Student: One leucine on a helix of the target, a flavodoxin-like protein from Campylobacter, lies where two helices of our minibinder meet it.
The target sequence is MKTLIILAHPDIKNSVINKRLLQEALKEPQRFSVHDLTQVYGGGDIDAAREQELIRAHDALVLQFPLHNFSCPPILKSWIDAVMTHGFAYGRGSDGIAGRKVALAVTAGIKKSDYCPQGRYHFSLREVLTPFELAFKYYFHADYRDFFAFYGAEETPGVDYVSSQDDLERGAREYAEFLRNLG
The starting binder is MTEEELFEIALEIAMEVAEHLEEKFGDDVTEEQFEQILEHAENAVKMGGDVETLEFYVEILFDDN
What surrounds that leucine?

Tutor: Target Leu26 touches the binder's His40, from helix 2, and Tyr57, Ile60 and Leu61, from helix 3. These structures and all changes in binding are computed, not measured.

Student: What happens on changing binder leucine 61 to phenylalanine?

Tutor: The design ranks far worse than the start. Leu61 rests against target Leu26 and Lys27, and with phenylalanine no reliable binding arrangement emerges. The ring may be too bulky there.

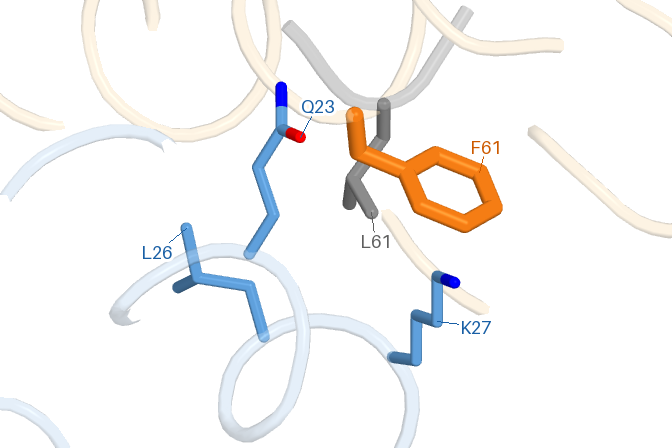
Leucine 61 to phenylalanine, with the old side chain gray, the new one orange, and target Gln23, Leu26 and Lys27 blue. Here and below, any dashes link polar atoms that lie close in one sampled model; only those that persist from model to model count as bonds in the text.

Student: And lysine 46 to tyrosine, glutamate 52 to glutamine and isoleucine 60 to leucine together?

Tutor: They are predicted to be very damaging. Originally, Lys46 lies near target Lys2, Glu52 pairs with target Lys13, and Ile60 nestles along the target helix. The variant cannot be placed with confidence, and no single substitution can be blamed.

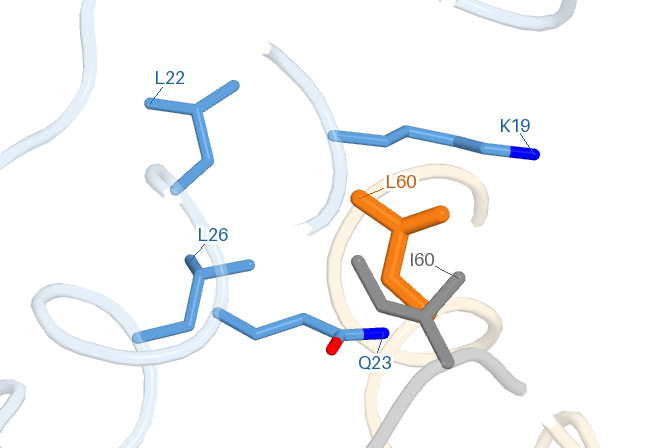
Isoleucine 60 to leucine beside target Lys19, Leu22, Gln23 and Leu26.

Student: What about phenylalanine 56 to glutamine, in helix 3?

Tutor: It ranks far lower. The ring covers target Ile12, Lys13 and Lys19. Glutamine keeps Lys13 and hydrogen-bonds to target Asp36, but the binder shifts and its Met47 leaves target Ser33 and His35.

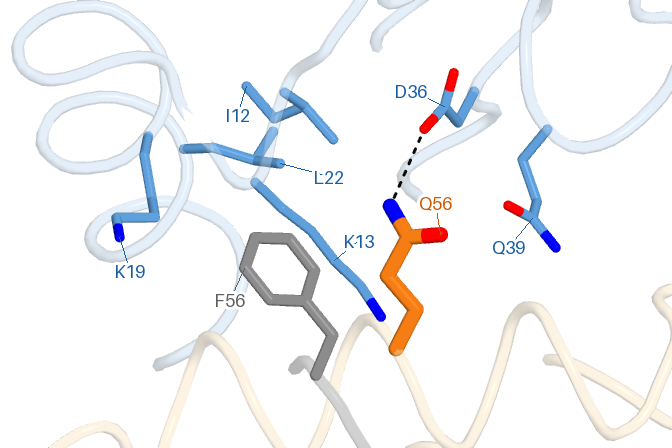
Phenylalanine 56 to glutamine among target Ile12, Lys13, Lys19 and Asp36.

Student: Aspartate 50 to histidine, in the binder's loop?

Tutor: That is predicted to bind far worse. Either residue only grazes target Gln39, so local contacts don't explain it. Elsewhere, the salt bridge to target Lys13 and the hydrogen bond to target His35 disappear.

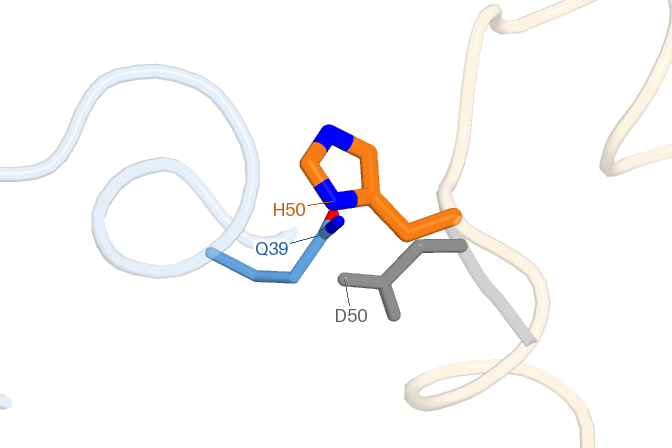
Aspartate 50 to histidine near target Gln39.

Student: How does phenylalanine 56 to serine fare?

Tutor: It is computed to be highly unfavorable. Serine hydrogen-bonds to target Gln39, but the binder moves, and helix 2 loses its hydrogen bonds to target Pro29 and Gln30. Together with glutamine, this suggests position 56 needs hydrophobic bulk.

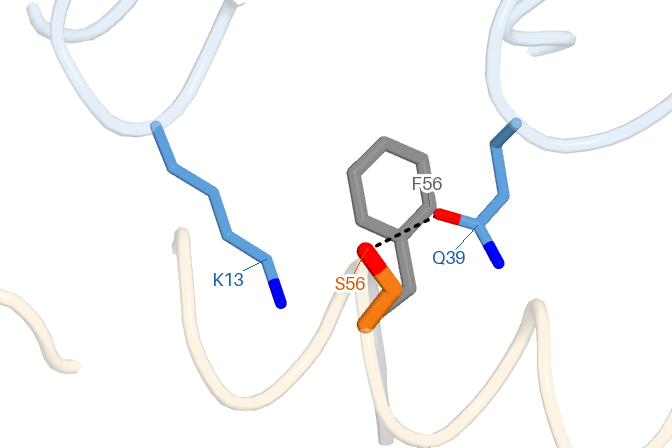
Phenylalanine 56 to serine near target Lys13 and Gln39, with the old binder laid onto the new pose.

Student: Lysine 46 to isoleucine, methionine 47 to phenylalanine and isoleucine 60 to aspartate?

Tutor: The design ranks far worse, and its placement is uncertain. Met47 normally lies against target Ser33, His35 and Leu54, and Ile60 against target Leu22 and Leu26. A charge beside those leucines could be costly, though the other substitutions may contribute.

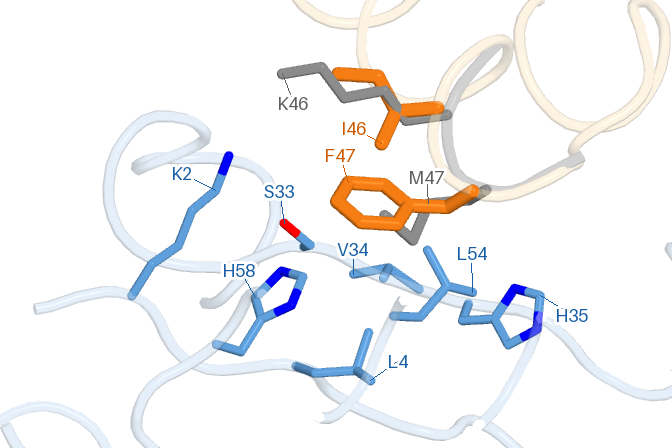
Methionine 47 to phenylalanine and lysine 46 to isoleucine, laid onto the earlier pose, near target Lys2, Ser33, His35 and Leu54.

Student: Glutamate 39 to lysine, isoleucine 60 to glutamine and aspartate 64 to lysine?

Tutor: Predicted binding is much worse, with no dependable complex. These replace the hydrogen-bond partners of target Gln30 and Gln23, along with Ile60's hydrophobic side chain. Any of those losses might matter.

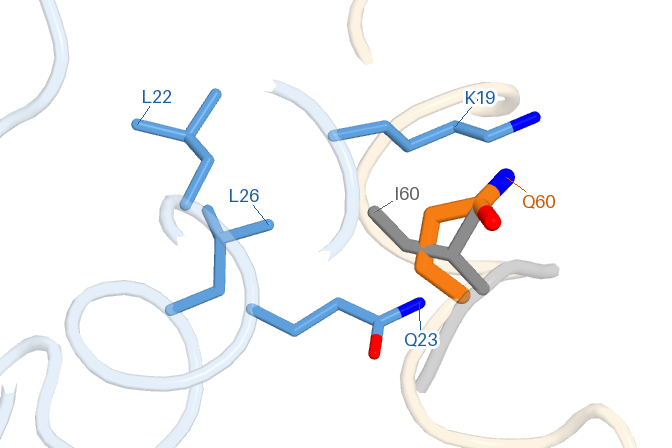
Isoleucine 60 to glutamine facing target Lys19, Leu22, Gln23 and Leu26.

Student: Histidine 40 to asparagine, glycine 49 to phenylalanine and glutamate 52 to tyrosine?

Tutor: This ranks far lower, so the start remains the best design so far. There, His40 meets target Leu26 and Pro29, Gly49 skims target Gln39, and Glu52 pairs with target Lys13. The variant's structure is too uncertain to reveal a cause.

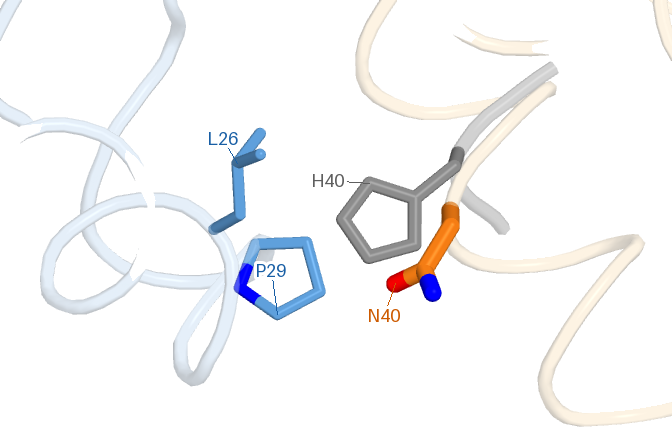
Histidine 40 to asparagine, laid onto the earlier pose, beside target Leu26 and Pro29.

Student: Glutamine 36 to valine, glycine 49 to glutamate and glutamate 52 to glutamine?

Tutor: The combination is predicted to be advantageous, and all three are carried forward. Gln36 has no steady partner, whereas valine rests on target Pro29, a plausible hydrophobic match. Glu49 and Gln52 only brush the target, and position 52 loses its salt bridge. The binder shifts, letting its Tyr57 hydrogen-bond to the backbone of target Val34. The credit cannot be divided.

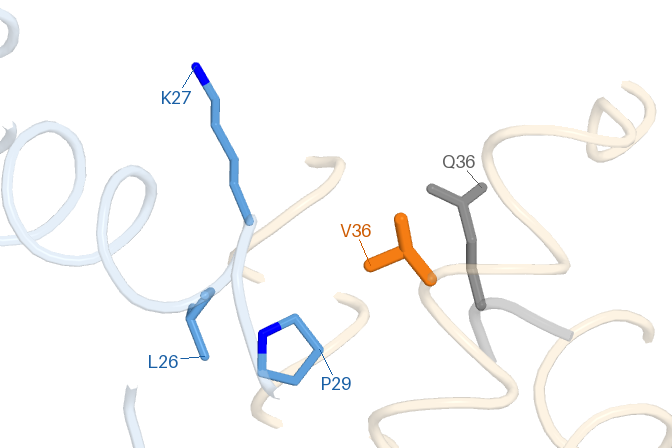
Glutamine 36 to valine near target Leu26, Lys27 and Pro29.

Student: From there, valine 36 to methionine?

Tutor: It is predicted to be tolerated, ranking about level, so valine stays. Methionine keeps target Pro29 and also reaches Lys27, without evident benefit.

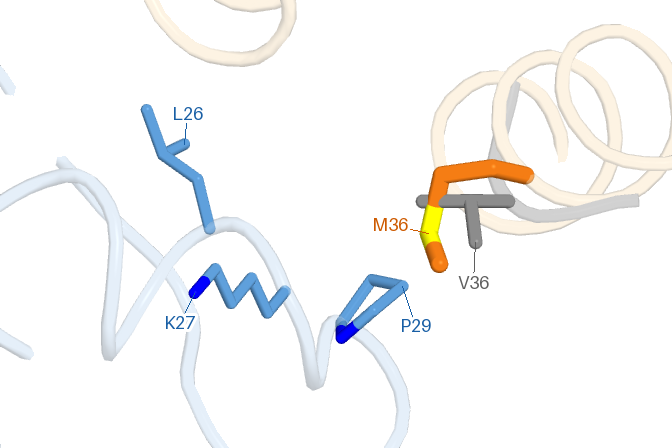
Valine 36 to methionine near target Leu26, Lys27 and Pro29.

Student: Glutamate 59 to leucine, in helix 3?

Tutor: The ranking hardly changes, and glutamate stays. Its salt bridge to target Lys13 is lost, and leucine finds no lasting contact. Binder Ile60 now touches that lysine and binder Lys24 is no longer near it, which may compensate.

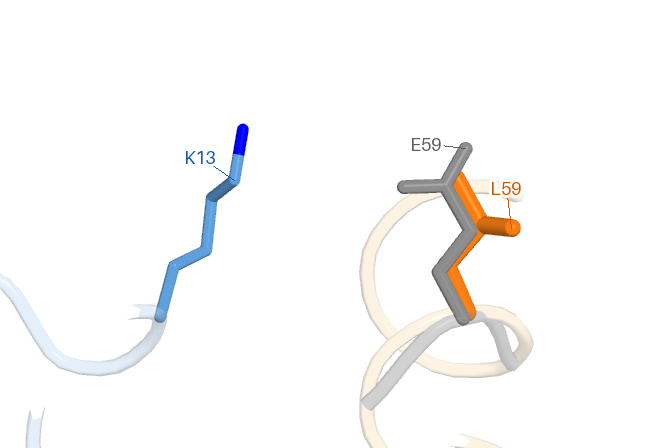
Glutamate 59 to leucine beside target Lys13.

Student: What about histidine 40 to asparagine alone?

Tutor: It ranks higher and becomes the best design so far. Asparagine keeps the hydrogen bond to target Leu26's backbone and the contact with Pro29. Binder Asn43 gains contact with target Pro29 and a hydrogen bond to target Phe32's backbone, while binder Met47 regains target His35. Perhaps the smaller side chain lets helix 2 settle closer. A substitution from a losing combination can still help in another setting.

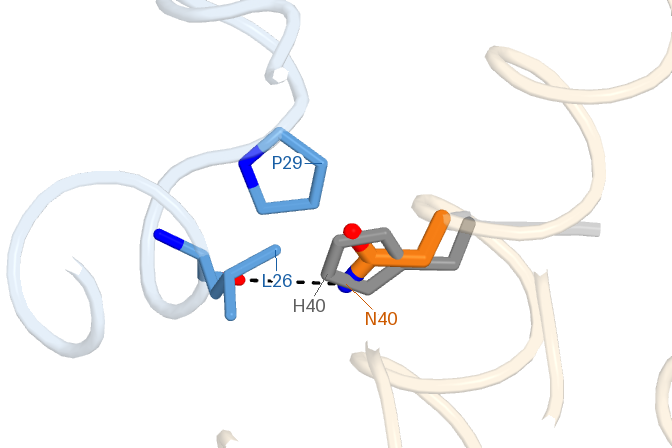
Histidine 40 to asparagine beside target Leu26 and Pro29.

Student: Phenylalanine 56 to leucine?

Tutor: This is computed to be about neutral and is not kept. Leucine touches target Ile12, Lys13 and Gln39 just as the ring does, suggesting that hydrophobicity matters more here than aromaticity.

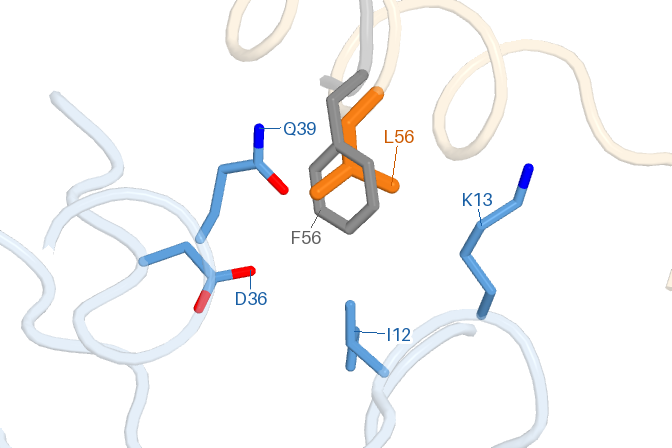
Phenylalanine 56 to leucine among target Ile12, Lys13, Asp36 and Gln39.

Student: Leucine 6 to lysine, isoleucine 13 to tyrosine and leucine 61 to alanine?

Tutor: The design ranks lower. Alanine keeps target Leu26 but loses Lys27. The other two lie in binder helix 1, without steady target contacts, and might disturb the fold, so the cause is unresolved.

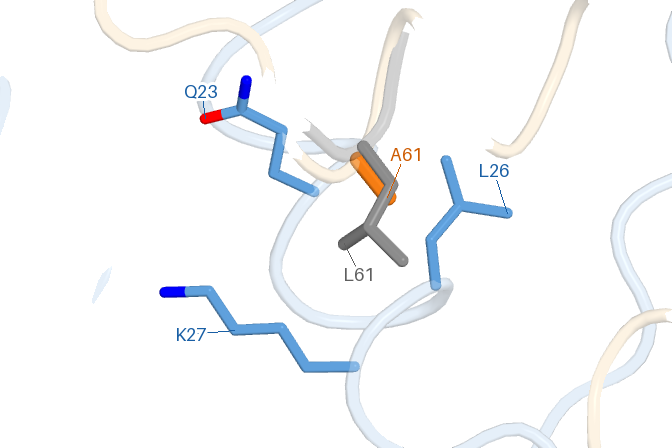
Leucine 61 to alanine facing target Gln23, Leu26 and Lys27.

Student: Threonine 53 to tyrosine, in helix 3?

Tutor: It is predicted to be severely damaging. Tyrosine adds target Val40 to threonine's contact with Gln39, but binder Tyr57 loses its hydrogen bond to target Val34's backbone. The larger ring may displace its neighbor.

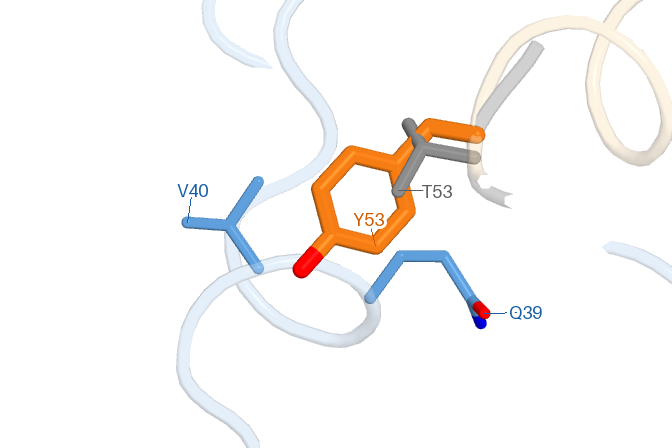
Threonine 53 to tyrosine beside target Gln39 and Val40.

Student: Glutamate 31 to proline, phenylalanine 56 to leucine and leucine 61 to alanine?

Tutor: Together they rank worse. Position 31, in helix 2, has no steady target contact either way. Leu56 keeps only target Lys13, while Ala61 still reaches target Leu26 and Lys27. Since Leu56 alone is tolerated, I suspect the proline, the alanine or the combination.

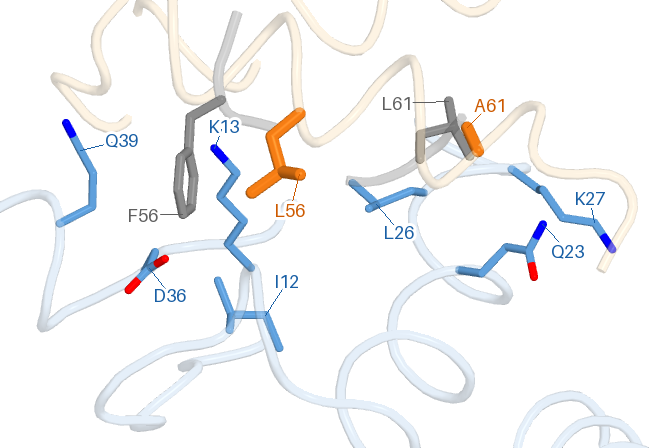
Phenylalanine 56 to leucine and leucine 61 to alanine near target Ile12, Lys13, Leu26 and Lys27.

Student: Tyrosine 57 to tryptophan?

Tutor: That is predicted to bind far worse. Tryptophan keeps target Leu26, Val34 and Asp36 and adds Leu7 and Leu22, but loses tyrosine's hydrogen bonds to the Val34 and Asp36 backbone. Extra hydrophobic contact apparently cannot replace a hydroxyl that suits this strand.

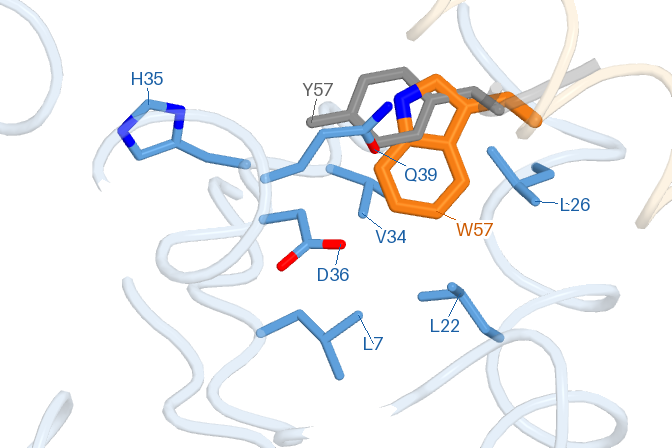
Tyrosine 57 to tryptophan among target Leu7, Leu22, Leu26, Val34 and Asp36.

Student: Tyrosine 57 to methionine, isoleucine 60 to valine and leucine 61 to alanine?

Tutor: The set is computed to be unfavorable. Met57 touches target Leu26 and Val34 but lacks tyrosine's hydrogen bonds, Val60 no longer reaches target Ile12, and Ala61 keeps its partners. This fits a role for the hydroxyl without isolating it.

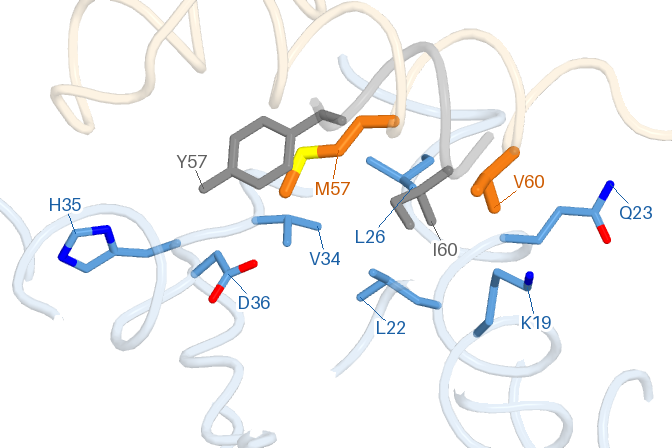
Isoleucine 60 to valine and tyrosine 57 to methionine near target Lys19, Gln23, Leu26, Val34 and Asp36.

Student: Which design is best overall, and what does this target want?

Tutor: The one with glutamine 36 to valine, histidine 40 to asparagine, glycine 49 to glutamate and glutamate 52 to glutamine. It ranks far better than the start, and its interface is confidently predicted.
Its sequence is MTEEELFEIALEIAMEVAEHLEEKFGDDVTEEQFEVILENAENAVKMGEDVQTLEFYVEILFDDN

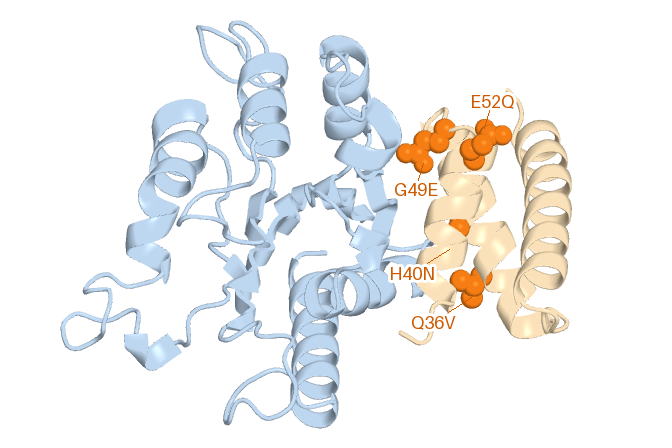
The whole final complex, with the target pale blue, the binder pale orange and side chains that differ from the start as orange spheres.

On binder helix 3, the predictions favor Tyr57, hydrogen-bonded to the backbone of target Val34 and Asp36, with aliphatic Ile60 and Leu61 around target Leu26. Position 56 suits phenylalanine or leucine against target Ile12 and Lys13.

On helix 2, they favor compact polar Asn40 and Asn43, which bond to target backbone, and valine or methionine at 36 against target Pro29. Binder Met47 and the loop's Glu49 meet target His35, though neither is tested alone.

They disfavor glutamine or serine at 56, histidine at 50, and bulkier aromatics at 53, 57 and 61. Every combination that replaces Ile60 or trims Leu61 also ranks lower. In these predictions, keeping hydrogen bonds to the target's backbone appears more useful than adding bulk.